A binder for this site on the VapC45 PIN-like domain-containing protein from Dyadobacter faces a mixed chemical problem: it must cover aliphatic and aromatic side chains displayed on helices while accommodating the charged residues beside them. Every structure and every effect on binding described here is predicted by computation, and none is measured.

Target sequence: MNRIYIDENISPHLASGLHILERPNGDAFEVLSIESVFGRGALDEDWLPKIGKEKGVVITQDLNIHRTRRQRELFEEHHVGVFFLSPPSKTGYQYWEMVEQIIKRWREIKKLSKGNRPFAYRCTSRSTDFERL

Starting minibinder, 94 residues: SEEEEKIFKENRNLLITLKEEMMGLAERLNKNKDLNESYFRRRLFRIAVKYSYLEFKVSKAKELEEGKKQLKKLKETKKELEKLVKEFEKKLAQ

Binder helix 2 makes most of the starting contacts, with helix 1 alongside. Each mutant is made from, and compared with, the best design so far. All substitutions are in the binder.

## A26W/L44F

The A26W/L44F mutant is expected to be a much weaker binder than the starting design. Binder A26 in helix 1 and L44 in helix 2 both rest against target L21, and the mutant has no reliable placement on the target. Two aromatic rings probably crowd that leucine, although neither substitution is tested alone.

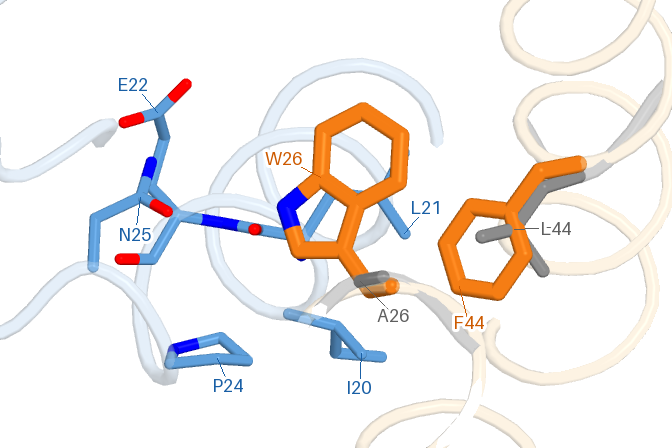
A26W/L44F overlaid on the earlier pose near target I20, L21 and N25, with old side chains gray, new ones orange and target residues blue. The close-ups each come from a single predicted structure, whose polar contacts are dashed; the text counts only contacts that most of the models share.

## R41M/V49Q

With R41M/V49Q, a much weaker binder is expected. In helix 2, R41 lies near the like charge of target K110, while V49 nestles among target H13, L14, Y95 and W96. No dependable complex emerges for the mutant. Burying a polar amide in this largely nonpolar patch may outweigh any relief of repulsion, but the two effects cannot be separated.

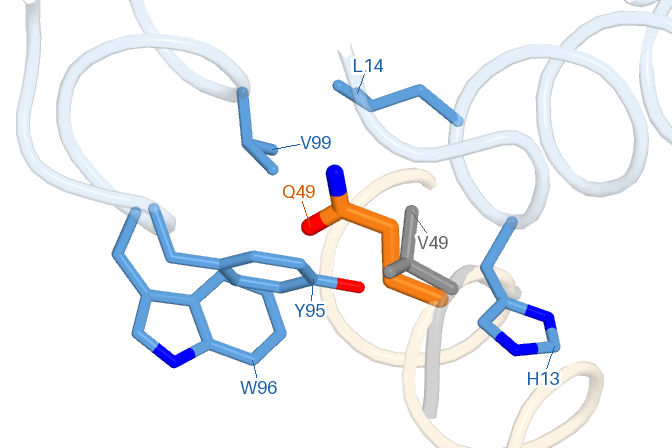
V49Q overlaid on the earlier pose, with target H13, L14, Y95 and W96.

## F45Q

F45Q is expected to make a much weaker binder. The original ring projects from helix 2 into a hydrophobic pocket formed by target L14, G17, L18, L21, V99 and I103. With glutamine the binding arrangement becomes uncertain, plausibly because the amide must shed water without finding hydrogen-bond partners.

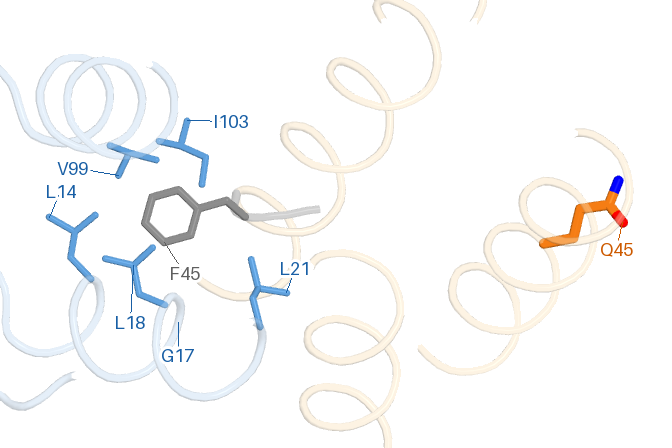
F45Q overlaid on the earlier pose, with target L14, L18, L21, V99 and I103.

## E27L/V49A

The expectation for E27L/V49A is a weaker binder. In helix 1, leucine settles against target P24, which the glutamate only grazes. Alanine at 49 keeps target W96 and gains V99 but loses H13, L14 and Y95, and binder R42 gives up its salt bridge to target E100. Underfilling at 49 is a likely cause, though it is not isolated.

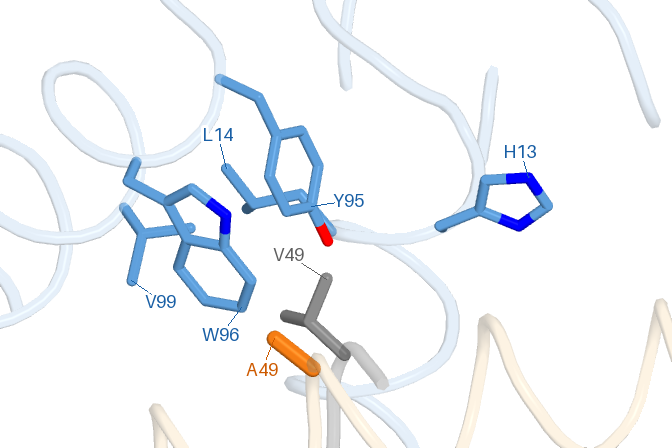
V49A among target H13, L14, Y95, W96 and V99.

## A48Y

A much weaker binder is expected from A48Y. The alanine on helix 2 fits against target G17 and L21, where the lack of a glycine side chain lets the helices approach closely. The mutant finds no convincing fit, suggesting that a phenol ring holds them apart.

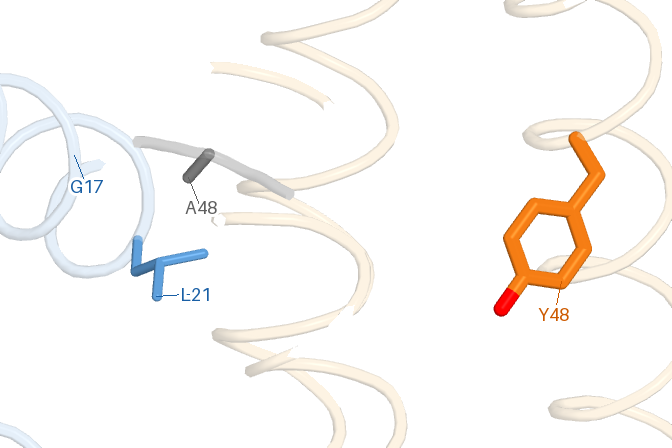
A48Y overlaid on the earlier pose beside target G17 and L21.

## K19Q/F45I

K19Q/F45I is expected to be a stronger binder, and both substitutions are carried forward. In helix 1, glutamine removes a positive charge near target R23 and only brushes that residue and I20. Isoleucine at 45 keeps target L18, L21 and I103 while losing the ring's other contacts, and binder M23 gains target I20. Reduced repulsion, a suitable aliphatic fit, or both could account for the gain.

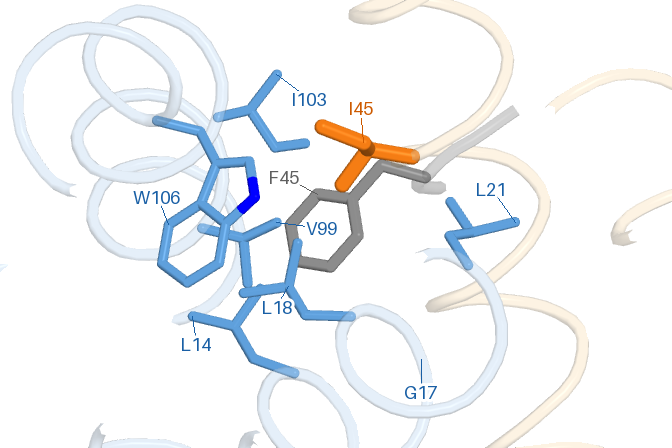
F45I among target L14, G17, L18, L21, V99 and I103.

## A48H

Against the new best design so far, A48H is expected to be a much weaker binder. The methyl group facing target G17 and L21 becomes an imidazole, and the complex can no longer be modelled with confidence. Together with the tyrosine result, this points to a shortage of space.

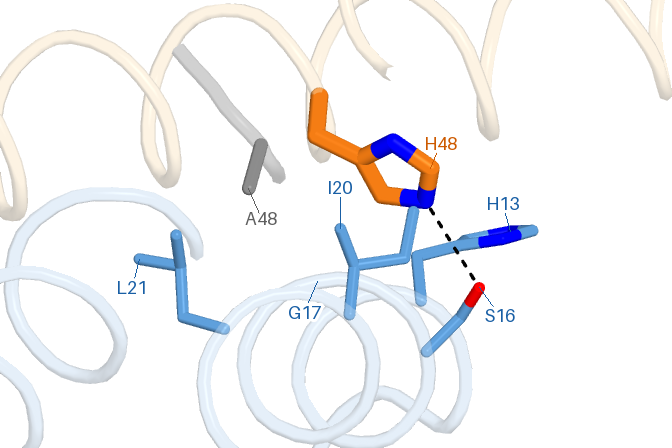
A48H near target H13, S16, G17, I20 and L21.

## R46K

R46K is expected to leave binding essentially unchanged, and arginine is retained. On helix 2, R46 lies against target W96 and forms a salt bridge with target E100. Lysine loses the tryptophan contact but keeps the bridge, so positive charge may matter more here than the shape of the guanidinium group.

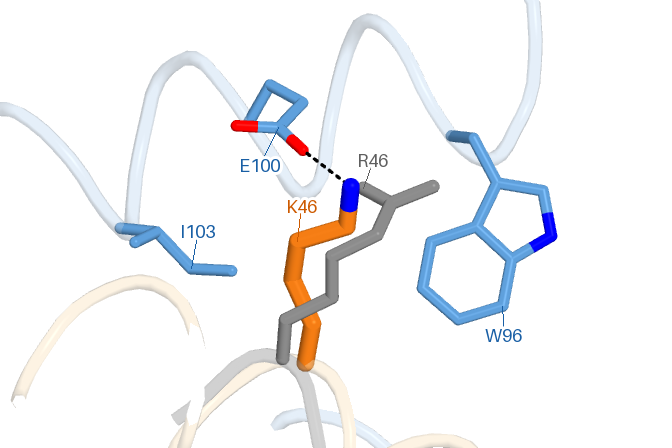
R46K with target W96, E100 and I103.

## T77V

A stronger binder is expected from T77V, which joins K19Q/F45I in the best design so far. Neither side chain at this helix 3 position touches the target consistently. Elsewhere, binder S52 switches its hydrogen bond from target H13 to the backbone of target G17. Exchanging a hydroxyl for a methyl might improve the binder's internal packing, but the contacts do not establish a cause.

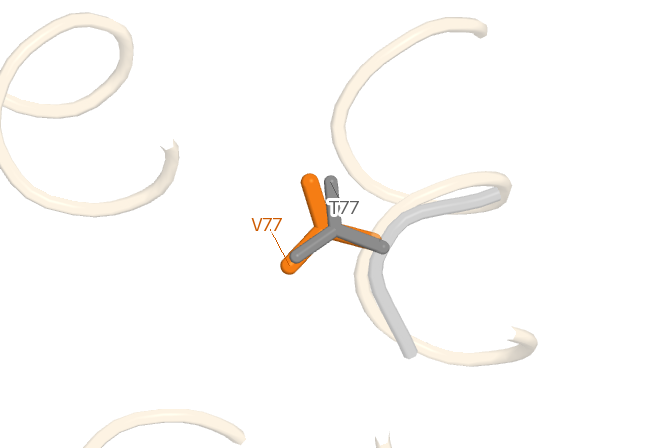
T77V, with no target residue close enough to be drawn.

## I45V

The I45V mutant is expected to be a much weaker binder. Valine still meets target L18, L21 and I103, but the binder shifts: its Q19 and M23 leave target I20, while its K78 and L81 arrive there. Although only one carbon smaller, valine may fill the pocket too poorly to hold the earlier arrangement.

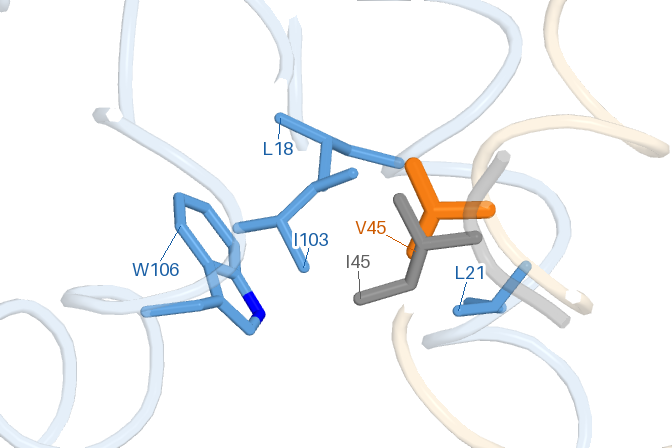
I45V with target L18, L21, I103 and W106.

## R42D

For R42D, the expected result is a much weaker binder. In the best design so far, this helix 2 arginine stretches along target I103 and K104; with aspartate, no trustworthy placement is found. The short carboxylate probably cannot reproduce that packing and may be repelled by target E100, the arginine's partner in the starting design.

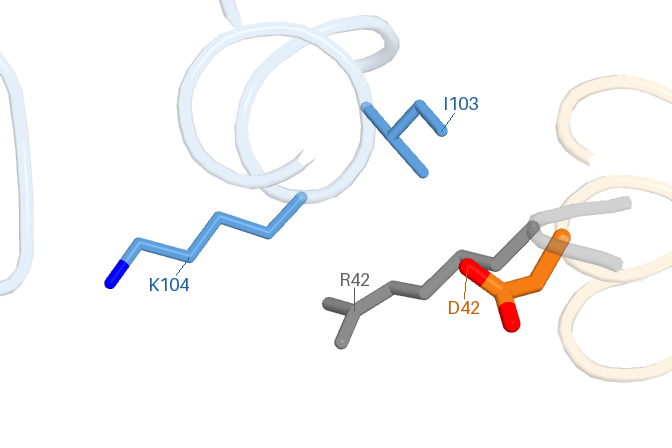
R42D beside target I103 and K104.

## E37L

E37L is expected to yield a much weaker binder. Neither residue at this helix 2 position holds a persistent target contact in this comparison, yet the binder moves and its M23 loses target I20 and R23. Binder E37 pairs with target R107 in the starting design, so lost electrostatic attraction is possible, but direct contacts leave the result unexplained.

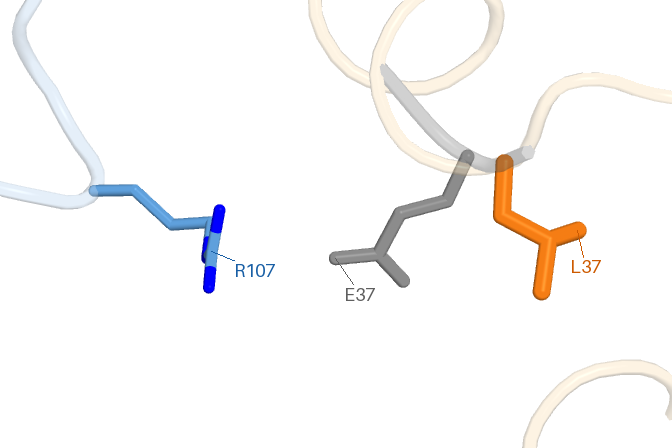
E37L near target R107.

## M23E/R42E

M23E/R42E is expected to be a far weaker binder. The helix 1 methionine covers target I20, R23 and P24, whereas glutamate has no lasting contact. At 42, glutamate keeps target I103 but loses K104. The binder shifts, and its A26 separates from target L21. The result agrees with R42D in disfavoring an acid at 42, although lost methionine packing may contribute.

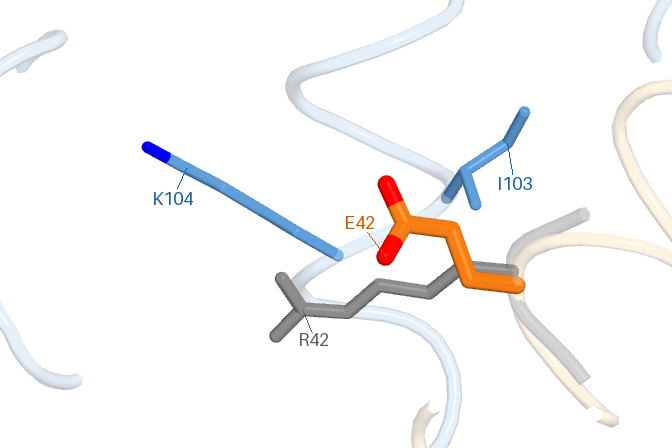
R42E beside target I103 and K104.

## V49I/K50V

From V49I/K50V, a much weaker binder is expected. These helix 2 neighbors both touch target W96, and V49 also meets target L14. The mutant's position on the target is unresolved. Isoleucine may overfill a snug site, or valine at 50 may lack lysine's reach and helix preference; the pair does not distinguish these possibilities.

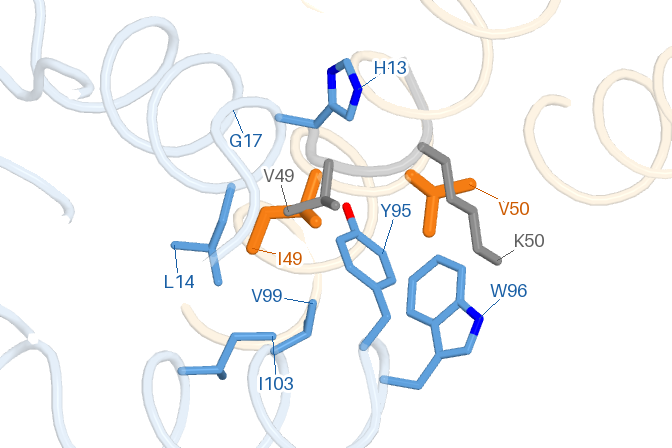
V49I/K50V with target H13, L14, Y95, W96 and V99.

## R42T/R46N

R42T/R46N is expected to produce a much weaker binder. Threonine at 42 scarcely reaches target I103 and loses K104, while asparagine at 46 touches target W96 but forfeits the salt bridge to E100. Given the tolerance for lysine at 46, this edge of the interface appears to prefer long, positive side chains, though each substitution's share is unknown.

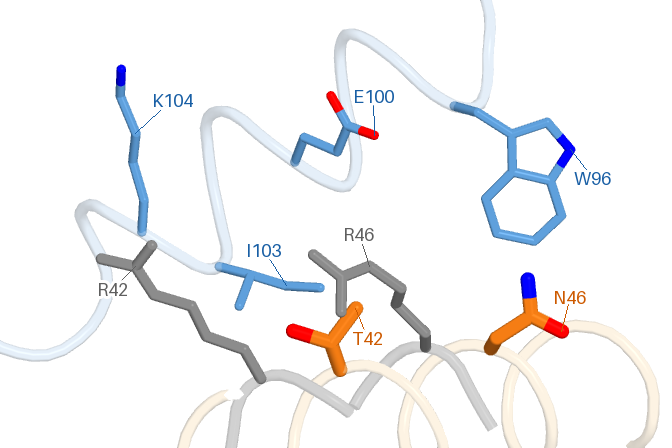
R42T/R46N with target W96, E100, I103 and K104.

## Q19E

Q19E is expected to be a much stronger binder and is carried forward with F45I and T77V. The helix 1 glutamine rests on target I20, whereas glutamate has no consistent partner. The binder repositions: its M23 leaves target I20, R23 and P24, and its I45 adds target L14, G17 and V99.

Fuller engagement of the pocket may explain the gain. The progression from lysine through glutamine to glutamate also fits a longer-range attraction to target R23, although no salt bridge to it forms from position 19.

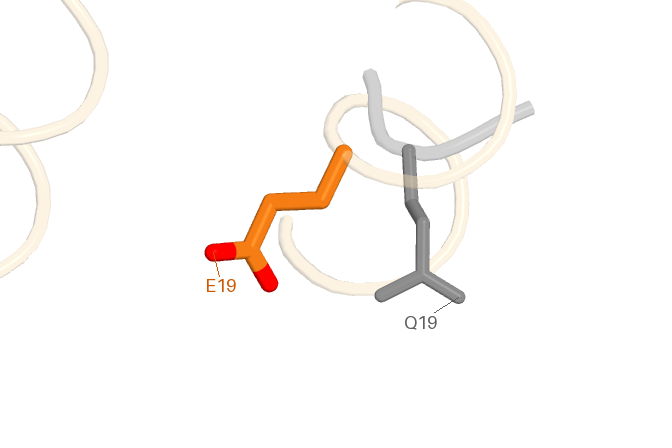
Q19E with the old binder overlaid on the new pose and no target residue close enough to be drawn.

## E89K

With E89K, the design is expected to be a much weaker binder. The helix 3 glutamate only skims target L21 and N25. Lysine hydrogen-bonds to the backbone of target L21 and E22, lies against N25 and forms a salt bridge with target D27. However, binder I45 loses target L14 and G17, and binder R42 loses its bridge to target E100. New peripheral bonds seem to come at the expense of the central fit.

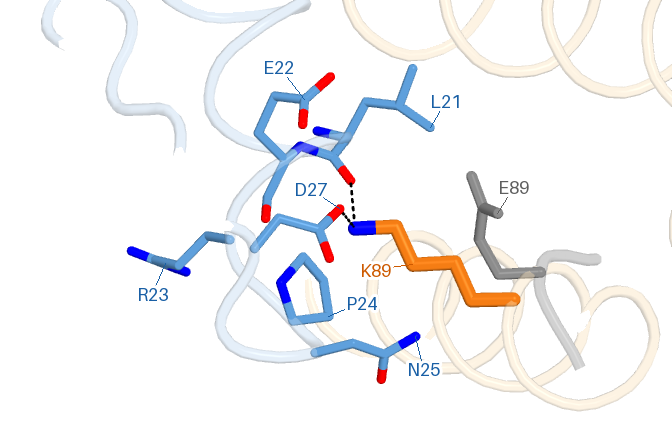
E89K near target L21, E22, N25 and D27.

## L81F

A much weaker binder is expected from L81F. The helix 3 leucine sits on target I20, whereas phenylalanine contacts target L21. As with E89K, binder I45 loses target L14 and G17, and the bridge from binder R42 to target E100 disappears. The larger ring may disturb the seating of helix 2.

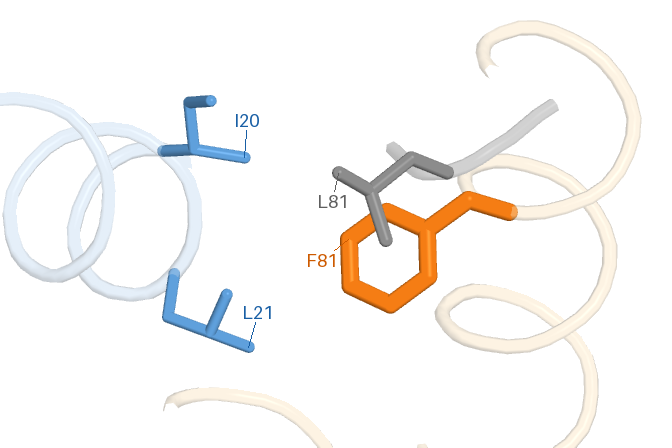
L81F beside target I20 and L21.

## The final design and what the target favors

The best design overall carries K19E/F45I/T77V and is expected to be a much stronger binder than the starting design, with a confidently predicted interface.

Final sequence: SEEEEKIFKENRNLLITLEEEMMGLAERLNKNKDLNESYFRRRLIRIAVKYSYLEFKVSKAKELEEGKKQLKKLKEVKKELEKLVKEFEKKLAQ

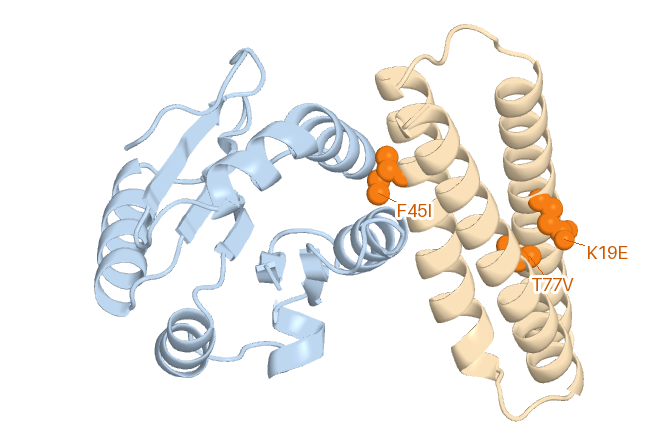
The final complex, with the target pale blue, the binder pale orange and side chains that differ from the start shown as orange spheres.

The predictions favor a closely fitted hydrophobic center on binder helix 2. Position 45 needs a substantial nonpolar side chain for the pocket around target L18, L21 and I103: isoleucine and phenylalanine are accommodated, while valine and glutamine fare poorly. Alanine suits position 48 opposite target G17. Valine suits 49 beside target Y95 and W96, although its alternatives are tested only in pairs. Binder S52, Y53 and F56 surround target H13, and binder L44, Y51, L81 and V85 cover target I20 and L21.

Around this center, the predictions favor complementary charge: long, positive side chains at binder 42 and 46 near target E100, and glutamate at 37 near target R107. Binder E82 pairs with target R23. Glutamate at 19 and valine at 77 are also preferred despite lacking steady target contacts. The changes to avoid are rings at 48, added bulk around target I20 and L21, polar groups in the pocket, acids at 42, and peripheral contacts gained at the cost of the fit around position 45.